# Side-chain changes in a minibinder against a PTS EIIB domain

The starting design is a helical, 73-residue minibinder that sits against a PTS EIIB type-2 domain-containing protein from Lactobacillales, mainly through its first and third helices.

Target sequence: MKLAAVCSTGLGSSFMVDMNIQEILKDLGVDDQVESTHMDMGSANQQSADQFFVGKDLADAAKDRFGNHVTVLDSIIDKNELKTKVTQYLKSQQII

Starting design: GEEIELTEEQFEDMDLGMRFLAVRYFASEGREYREDPEDEREFLRWFRRNFPRLYRRHRRELRAYFRQKRARR

Predicted complex (target, then binder):
């Protein structure tokens, strides 16, 4: 299973979100089953990941491209929100 | 030509990512990221070494980011 953080430049907030996801996966003990990456919106397609994490600024574009495989973050700097939404997604996929 | 200009939104987004990485790098060395030109050059050398594909792919954005950051000081 693969998670991806997406931002407009590929070197910005998605890099930070990706690193925070990696820490969350380790804390949950599932980092051997679930990988995380980051990319810019222009590079991303439906085969790039199983779920895409984006900020509100890219939410509409991401939903258009990836449909239901999008988790929108209200605040990309809020690590508690990120942990909650990653955990919720992994539970929905019966990983945890 | 080779120079681009980041929009305000692009700059702010990139600033989050670059600061996040730089602070983590300097902390791993037991140091504070001072955000002066010397530390920025050291960070960029570290970034190029550790993320060579991303550096090559985004070198124009990286160059623009640090140019615009210096102009805002």
């Amino acid at each position: 299973m693969k998670l991806a953080a997406v931002c407009s430049t590929g070197l910005g907030s998605s890099f930070m979100v990706d690193m925070n996801i990696q820490e969350i996966l380790k804390d949950l003990g599932v980092d051997d089953q679930v990988e995380s990456t980051h990319m810019d919106m222009g590079s991303a397609n439906q085969q790039s990941a199983d779920q895409f994490f984006v900020g509100k600024d890219l939410a509409d574009a991401a939903k258009d491209r990836f449909g239901n495989h999008v988790t929108v973050l209200d605040s990309i700097i809020d690590k508690n929100e990120l942990k909650t939404k990653v955990t919720q997604y992994l539970k929905s996929q019966q990983i945890i | 030509g080779e120079e681009i200009e980041l929009t305000e939104e692009q700059f702010e987004d990139m600033d989050l990512g670059m600061r996040f990485l730089a602070v983590r790098y300097f902390a791993s060395e037991g140091r504070e990221y001072r955000e002066d030109p010397e530390d920025e050059r050291e960070f960029l050398r570290w970034f190029r070494r550790n993320f060579p594909r991303l550096y090559r792919r985004h070198r124009r954005e990286l160059r623009a980011y640090f140019r615009q950051k210096r102009a805002r000081r």

The binder's first helix runs from the target loop spanning Ser8 to Gly12 along the target helix bearing Phe15, Met16, Met19 and Glu23. Its third helix covers target Leu11 and Phe15 and reaches Asp40 and Ser43, while binder Phe47 and Phe51 also rest on Phe15.

All structures and binding outcomes here are computed, not measured. Each design alters the best binder so far, the incumbent, and is compared with it.

## 1. Met14→Pro

Met14, in the binder's first helix, packs against target Leu11. With proline there, predicted affinity is far lower, and the model finds no reliable binding arrangement. Proline lacks a backbone NH and probably distorts this helix. The starting design remains the incumbent.

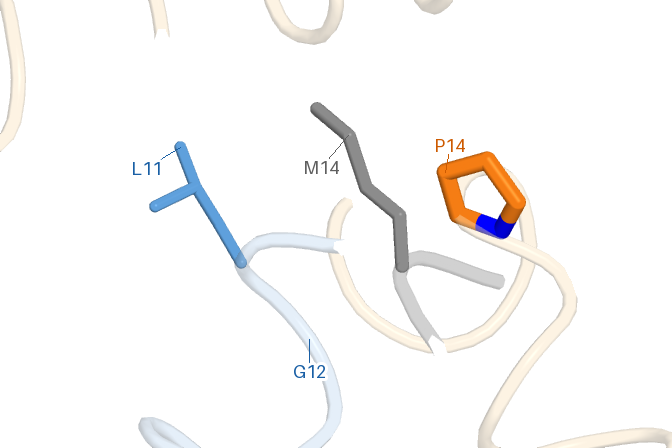
Met14→Pro near target Leu11 and Gly12, with the old side chain in gray, the new one in orange and target residues in blue. Each close-up shows one of several predicted models, with close polar atoms joined by dashes; only those that persist from model to model count as bonds in the text.

## 2. Leu21→Val + Leu54→Tyr

Leu21, in the first helix, touches target Phe15, and Leu54, in the third, touches both Leu11 and Phe15. This design is expected to be a stronger binder and becomes the incumbent.

Val21 contacts target Phe15 and Met19. Tyr54 keeps leucine's partners and adds a hydrogen bond to the Leu11 backbone. Binder Glu9 and Gln10 gain contacts with the target loop, while Leu16 loses target Ile76 and Ile77, and Met18 loses Leu11. The new hydrogen bond may help, but neither change can be credited alone.

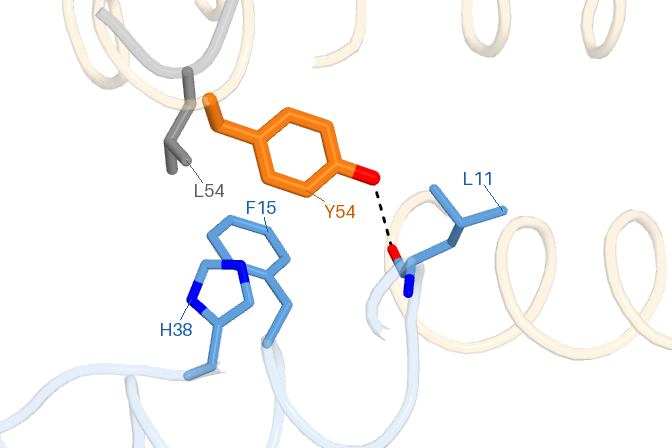
Leu54→Tyr near target Leu11, Phe15 and His38, with the old binder superimposed on the new pose.

## 3. Asp13→Asn

From the first helix, Asp13 hydrogen-bonds to target Thr9 and Ser13 and to the backbone of Gly12 and Ser13. The predicted effect is strongly negative, and the change is dropped. No dependable complex emerges. This cluster of donors probably suits a charged carboxylate, whose oxygens both accept hydrogen bonds, better than a neutral amide.

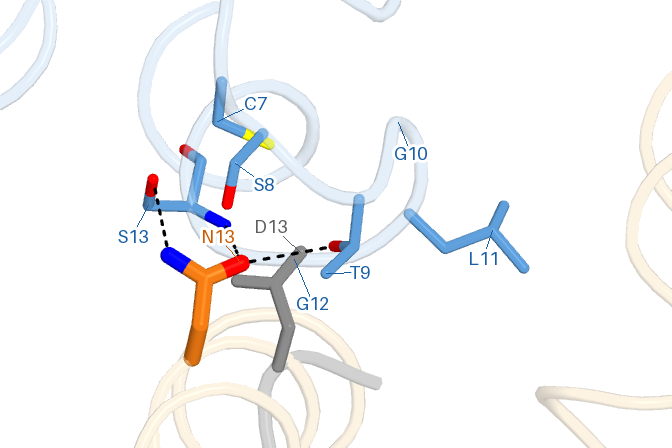
Asp13→Asn beside the target segment from Cys7 to Ser13.

## 4. Phe20→Tyr

Phe20, also in the first helix, lies against target Met16, Met19 and Asn20. Tyrosine is expected to enhance affinity and is carried forward. It packs against Met16 and Asn20 and hydrogen-bonds to the latter. A ring tipped with a hydroxyl appears to suit this border between nonpolar and polar surface.

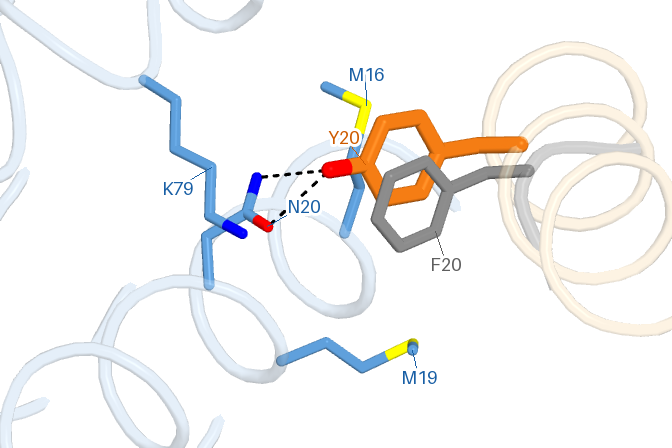
Phe20→Tyr near target Met16, Met19, Asn20 and Lys79.

## 5. Glu9→Arg

Glu9, early in the first helix, hydrogen-bonds to target Ser8 and rests on Thr9. The arginine design is much less likely to bind, by the model, so glutamate stays. Arg9 still bonds to Ser8 but leaves Thr9, and binder Asp13 no longer packs against target Ser13. The longer, oppositely charged side chain may disturb how the helix meets the loop.

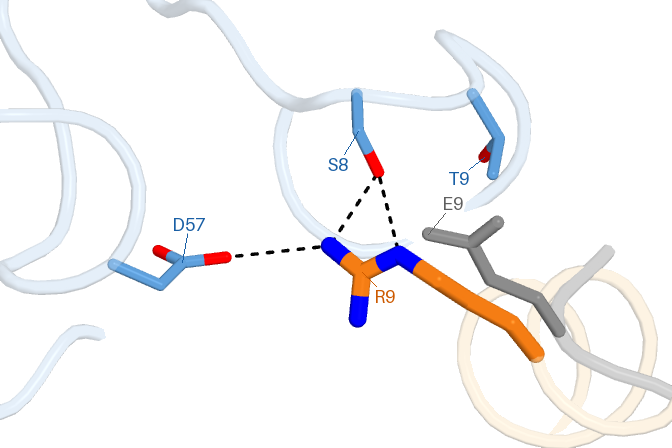
Glu9→Arg near target Ser8, Thr9 and Asp57.

## 6. Arg57→Phe

In the incumbent, third-helix Arg57 hydrogen-bonds to the backbone of target His38. Phenylalanine is expected to reduce affinity sharply and is not kept. The model cannot place this binder with confidence. A plausible cause is that the ring offers no hydrogen-bond donor to the target backbone.

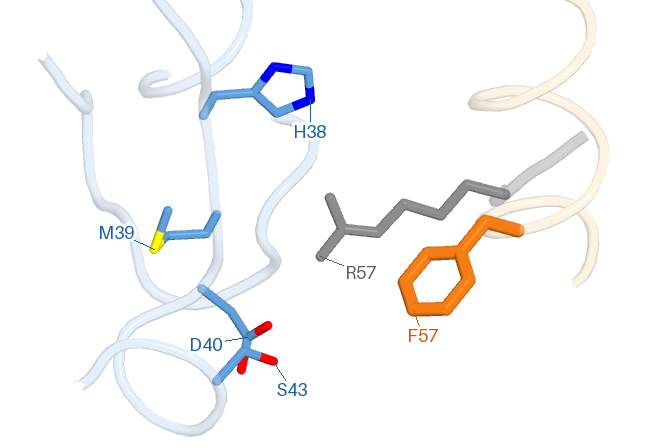
Arg57→Phe near target His38, Met39, Asp40 and Ser43.

## 7. Met14→Leu

Met14 still contacts target Leu11. Predicted affinity is essentially unchanged with leucine, and the incumbent stands. Leu14 makes the same contact, suggesting that either nonpolar, helix-compatible side chain serves here, where proline does not.

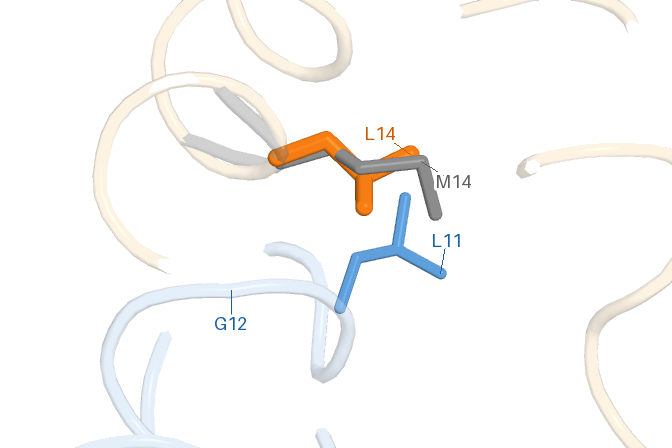
Met14→Leu near target Leu11 and Gly12.

## 8. Asp13→Asn

This change is now made in the Tyr20 background, where Asp13 bonds to target Thr9, Gly12 and Ser13. The design is expected to be a far weaker binder, and aspartate is retained. Once more, no trustworthy pose results. Because the two side chains are nearly equal in size, charge and hydrogen-bonding pattern are the likely explanation.

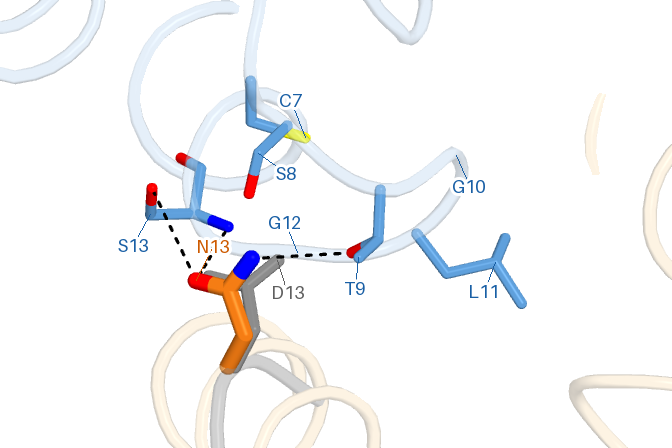
Asp13→Asn with target Cys7, Ser8, Thr9, Gly10, Leu11, Gly12 and Ser13.

## 9. Met18→Trp

At this stage, first-helix Met18 leans on target Phe15. Tryptophan has a large negative predicted effect and is discarded. Despite its size, Trp18 only grazes target Leu11 and Phe15. The rigid ring may be unable to fit where flexible methionine does, although the contacts alone do not explain so large a drop.

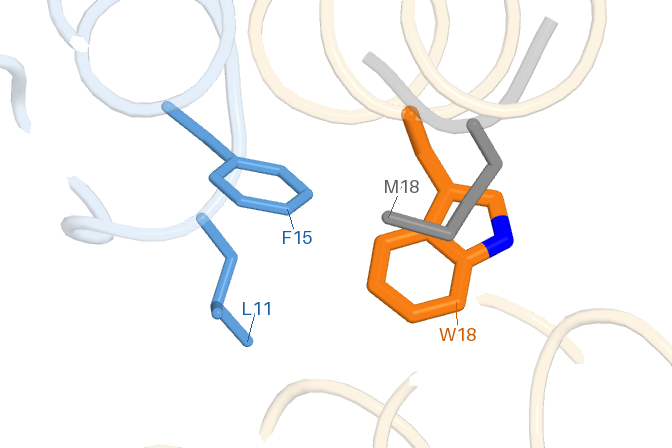
Met18→Trp near target Leu11 and Phe15.

## 10. Gly17→Met

Gly17, in the first helix, makes only marginal contact with target Gly12. With methionine, predicted affinity is higher, and this design takes over as the incumbent.

Met17 packs against target Gly12, Phe15 and Met16, while binder Met18 and Val21 give up their contacts with Phe15. The new side chain probably fills space that glycine leaves empty, and methionine also favors a helix more than glycine does.

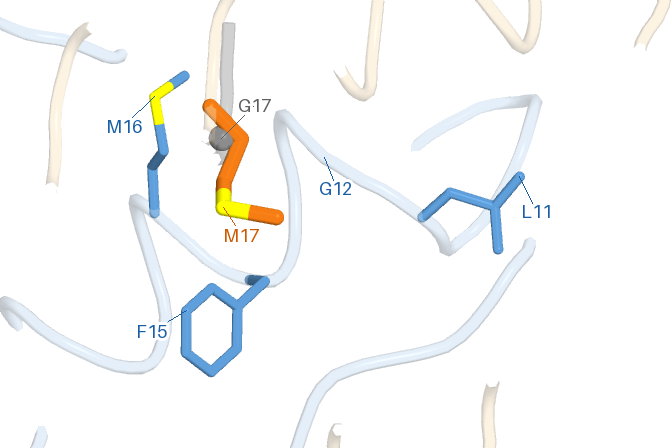
Gly17→Met near target Leu11, Gly12, Phe15 and Met16.

## 11. Arg57→Phe

With Met17 in place, Arg57 still bonds to the backbone of target His38. The phenylalanine design is less likely to bind, by the model, and is set aside. The penalty is milder than in design 6, but Phe57 finds no lasting partner, and binder Tyr54 loses its contact with His38. Both results suggest that arginine helps hold the third helix against this target strand.

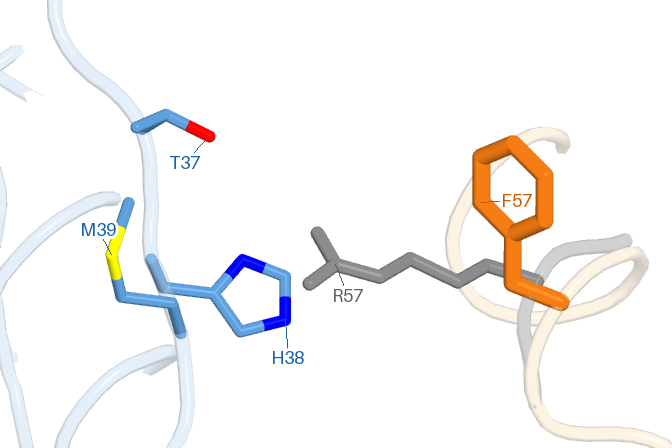
Arg57→Phe near target Thr37, His38 and Met39.

## 12. Met17→Trp

Met17 sits against target Gly12, Phe15 and Met16. Predicted affinity is much lower with tryptophan, so methionine stays. The model gives no credible bound structure. Taken with the glycine comparison, this suggests a space that accommodates a slender chain but not a bulky double ring.

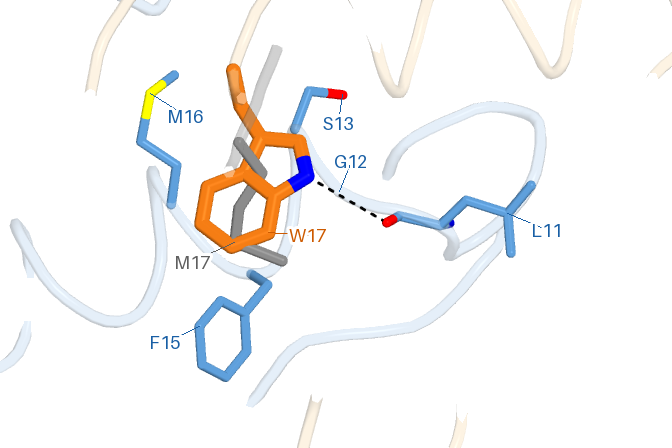
Met17→Trp near target Leu11, Gly12, Ser13, Phe15 and Met16.

## 13. Tyr54→Gln

Tyr54 hydrogen-bonds to the backbone of target Leu11 and packs against Leu11, Phe15 and His38. Glutamine is expected to reduce affinity greatly, leaving the incumbent in place.

Gln54 touches the same residues but lacks the hydrogen bond. Binder Glu9 and Gln10 lose contacts with the target loop, Leu16 returns to target Ile76 and Ile77, and Met17 reaches Leu11. This partly reverses the shifts in design 2, suggesting that tyrosine's ring and hydroxyl help set the binder's orientation.

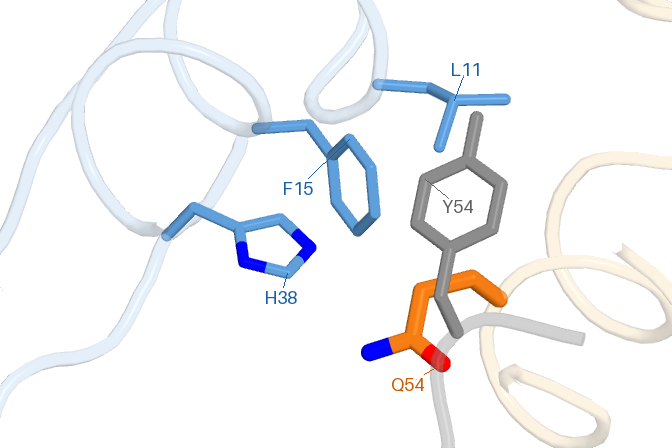
Tyr54→Gln near target Leu11, Phe15 and His38.

## 14. Tyr20→Phe

Tyr20 now contacts target Met16, Met19 and Ile77 and hydrogen-bonds to Asn20. The predicted effect of restoring phenylalanine is strongly negative, and tyrosine is kept. Phe20 retains Met16 and Ile77 but loses Met19 and the bond to Asn20. Since the residues differ only by a hydroxyl, this supports the role inferred for that group in design 4.

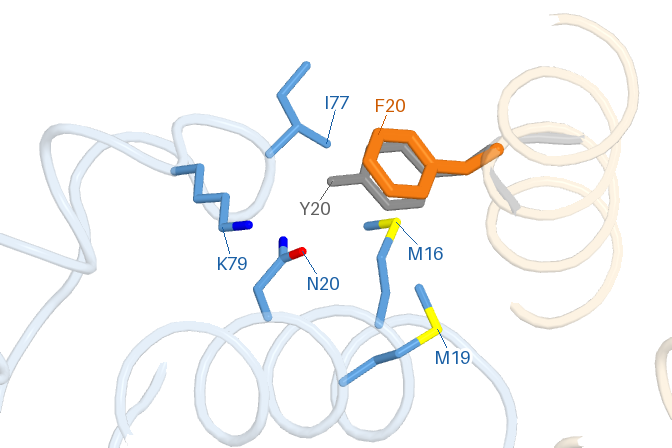
Tyr20→Phe near target Met16, Met19, Asn20, Ile77 and Lys79.

## 15. Asp15→Glu

Asp15 lies in the first helix and has no persistent contact with the target. The glutamate design is more likely to bind, by the model, and becomes the incumbent. Glu15 has no stable target partner either, so contacts do not explain the gain. Glutamate's greater preference for helices is one possible reason.

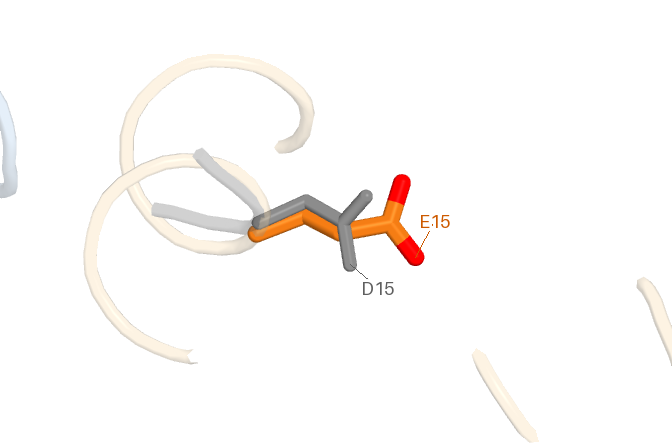
Asp15→Glu, with no target residue close enough to be drawn.

## 16. Gln10→Arg

Gln10, in the first helix, rests against target Thr9 and Leu11. Arginine is expected to give a weaker binder and is not adopted. Arg10 keeps both contacts, and binder Arg24 gains one with target Met19, so the contacts leave the decline unexplained. Added positive charge near the loop may contribute.

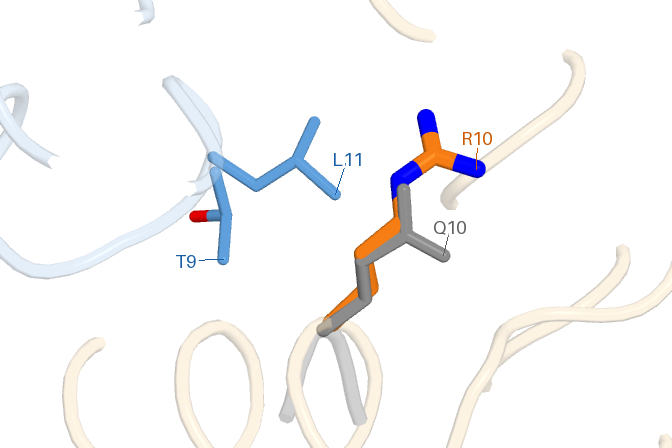
Gln10→Arg near target Thr9 and Leu11.

## The best design and what the predictions favor

Design 15 is the best overall, carrying Asp15→Glu + Gly17→Met + Phe20→Tyr + Leu21→Val + Leu54→Tyr. Its predicted affinity is far higher than the starting design's, and its interface is modelled with confidence.

Final design: GEEIELTEEQFEDMELMMRYVAVRYFASEGREYREDPEDEREFLRWFRRNFPRYYRRHRRELRAYFRQKRARR

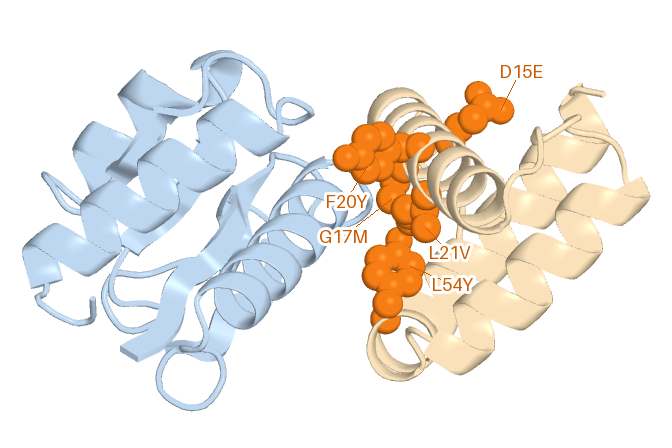
The whole final complex, with the target in pale blue, the binder in pale orange and side chains that differ from the start as orange spheres.

At the target segment from Ser8 to Ser13, the predictions favor acidic binder residues: above all Asp13 among the hydrogen-bond donors, with Glu9 alongside and neutral Gln10 nearby. Over target Leu11, Phe15, Met16 and Met19, they favor nonpolar side chains of moderate size, with methionine or leucine at binder position 14 and methionine at 17. Binder Val21, Phe47 and Phe51 complete this cover, though none is tested alone.

Around that patch, the model prefers side chains that both pack and hydrogen-bond: binder Tyr20 to target Asn20, Tyr54 to the Leu11 backbone and Arg57 to the His38 backbone. Binder Arg24 keeps an untested salt bridge to target Glu23, and away from the contacts, glutamate is preferred to aspartate at binder position 15.

The changes to avoid in the binder, by these predictions, are proline at 14, tryptophan at 17 or 18, arginine at 9 or 10, loss of the charge at 13, and loss of the hydrogen bonds made from 20, 54 and 57.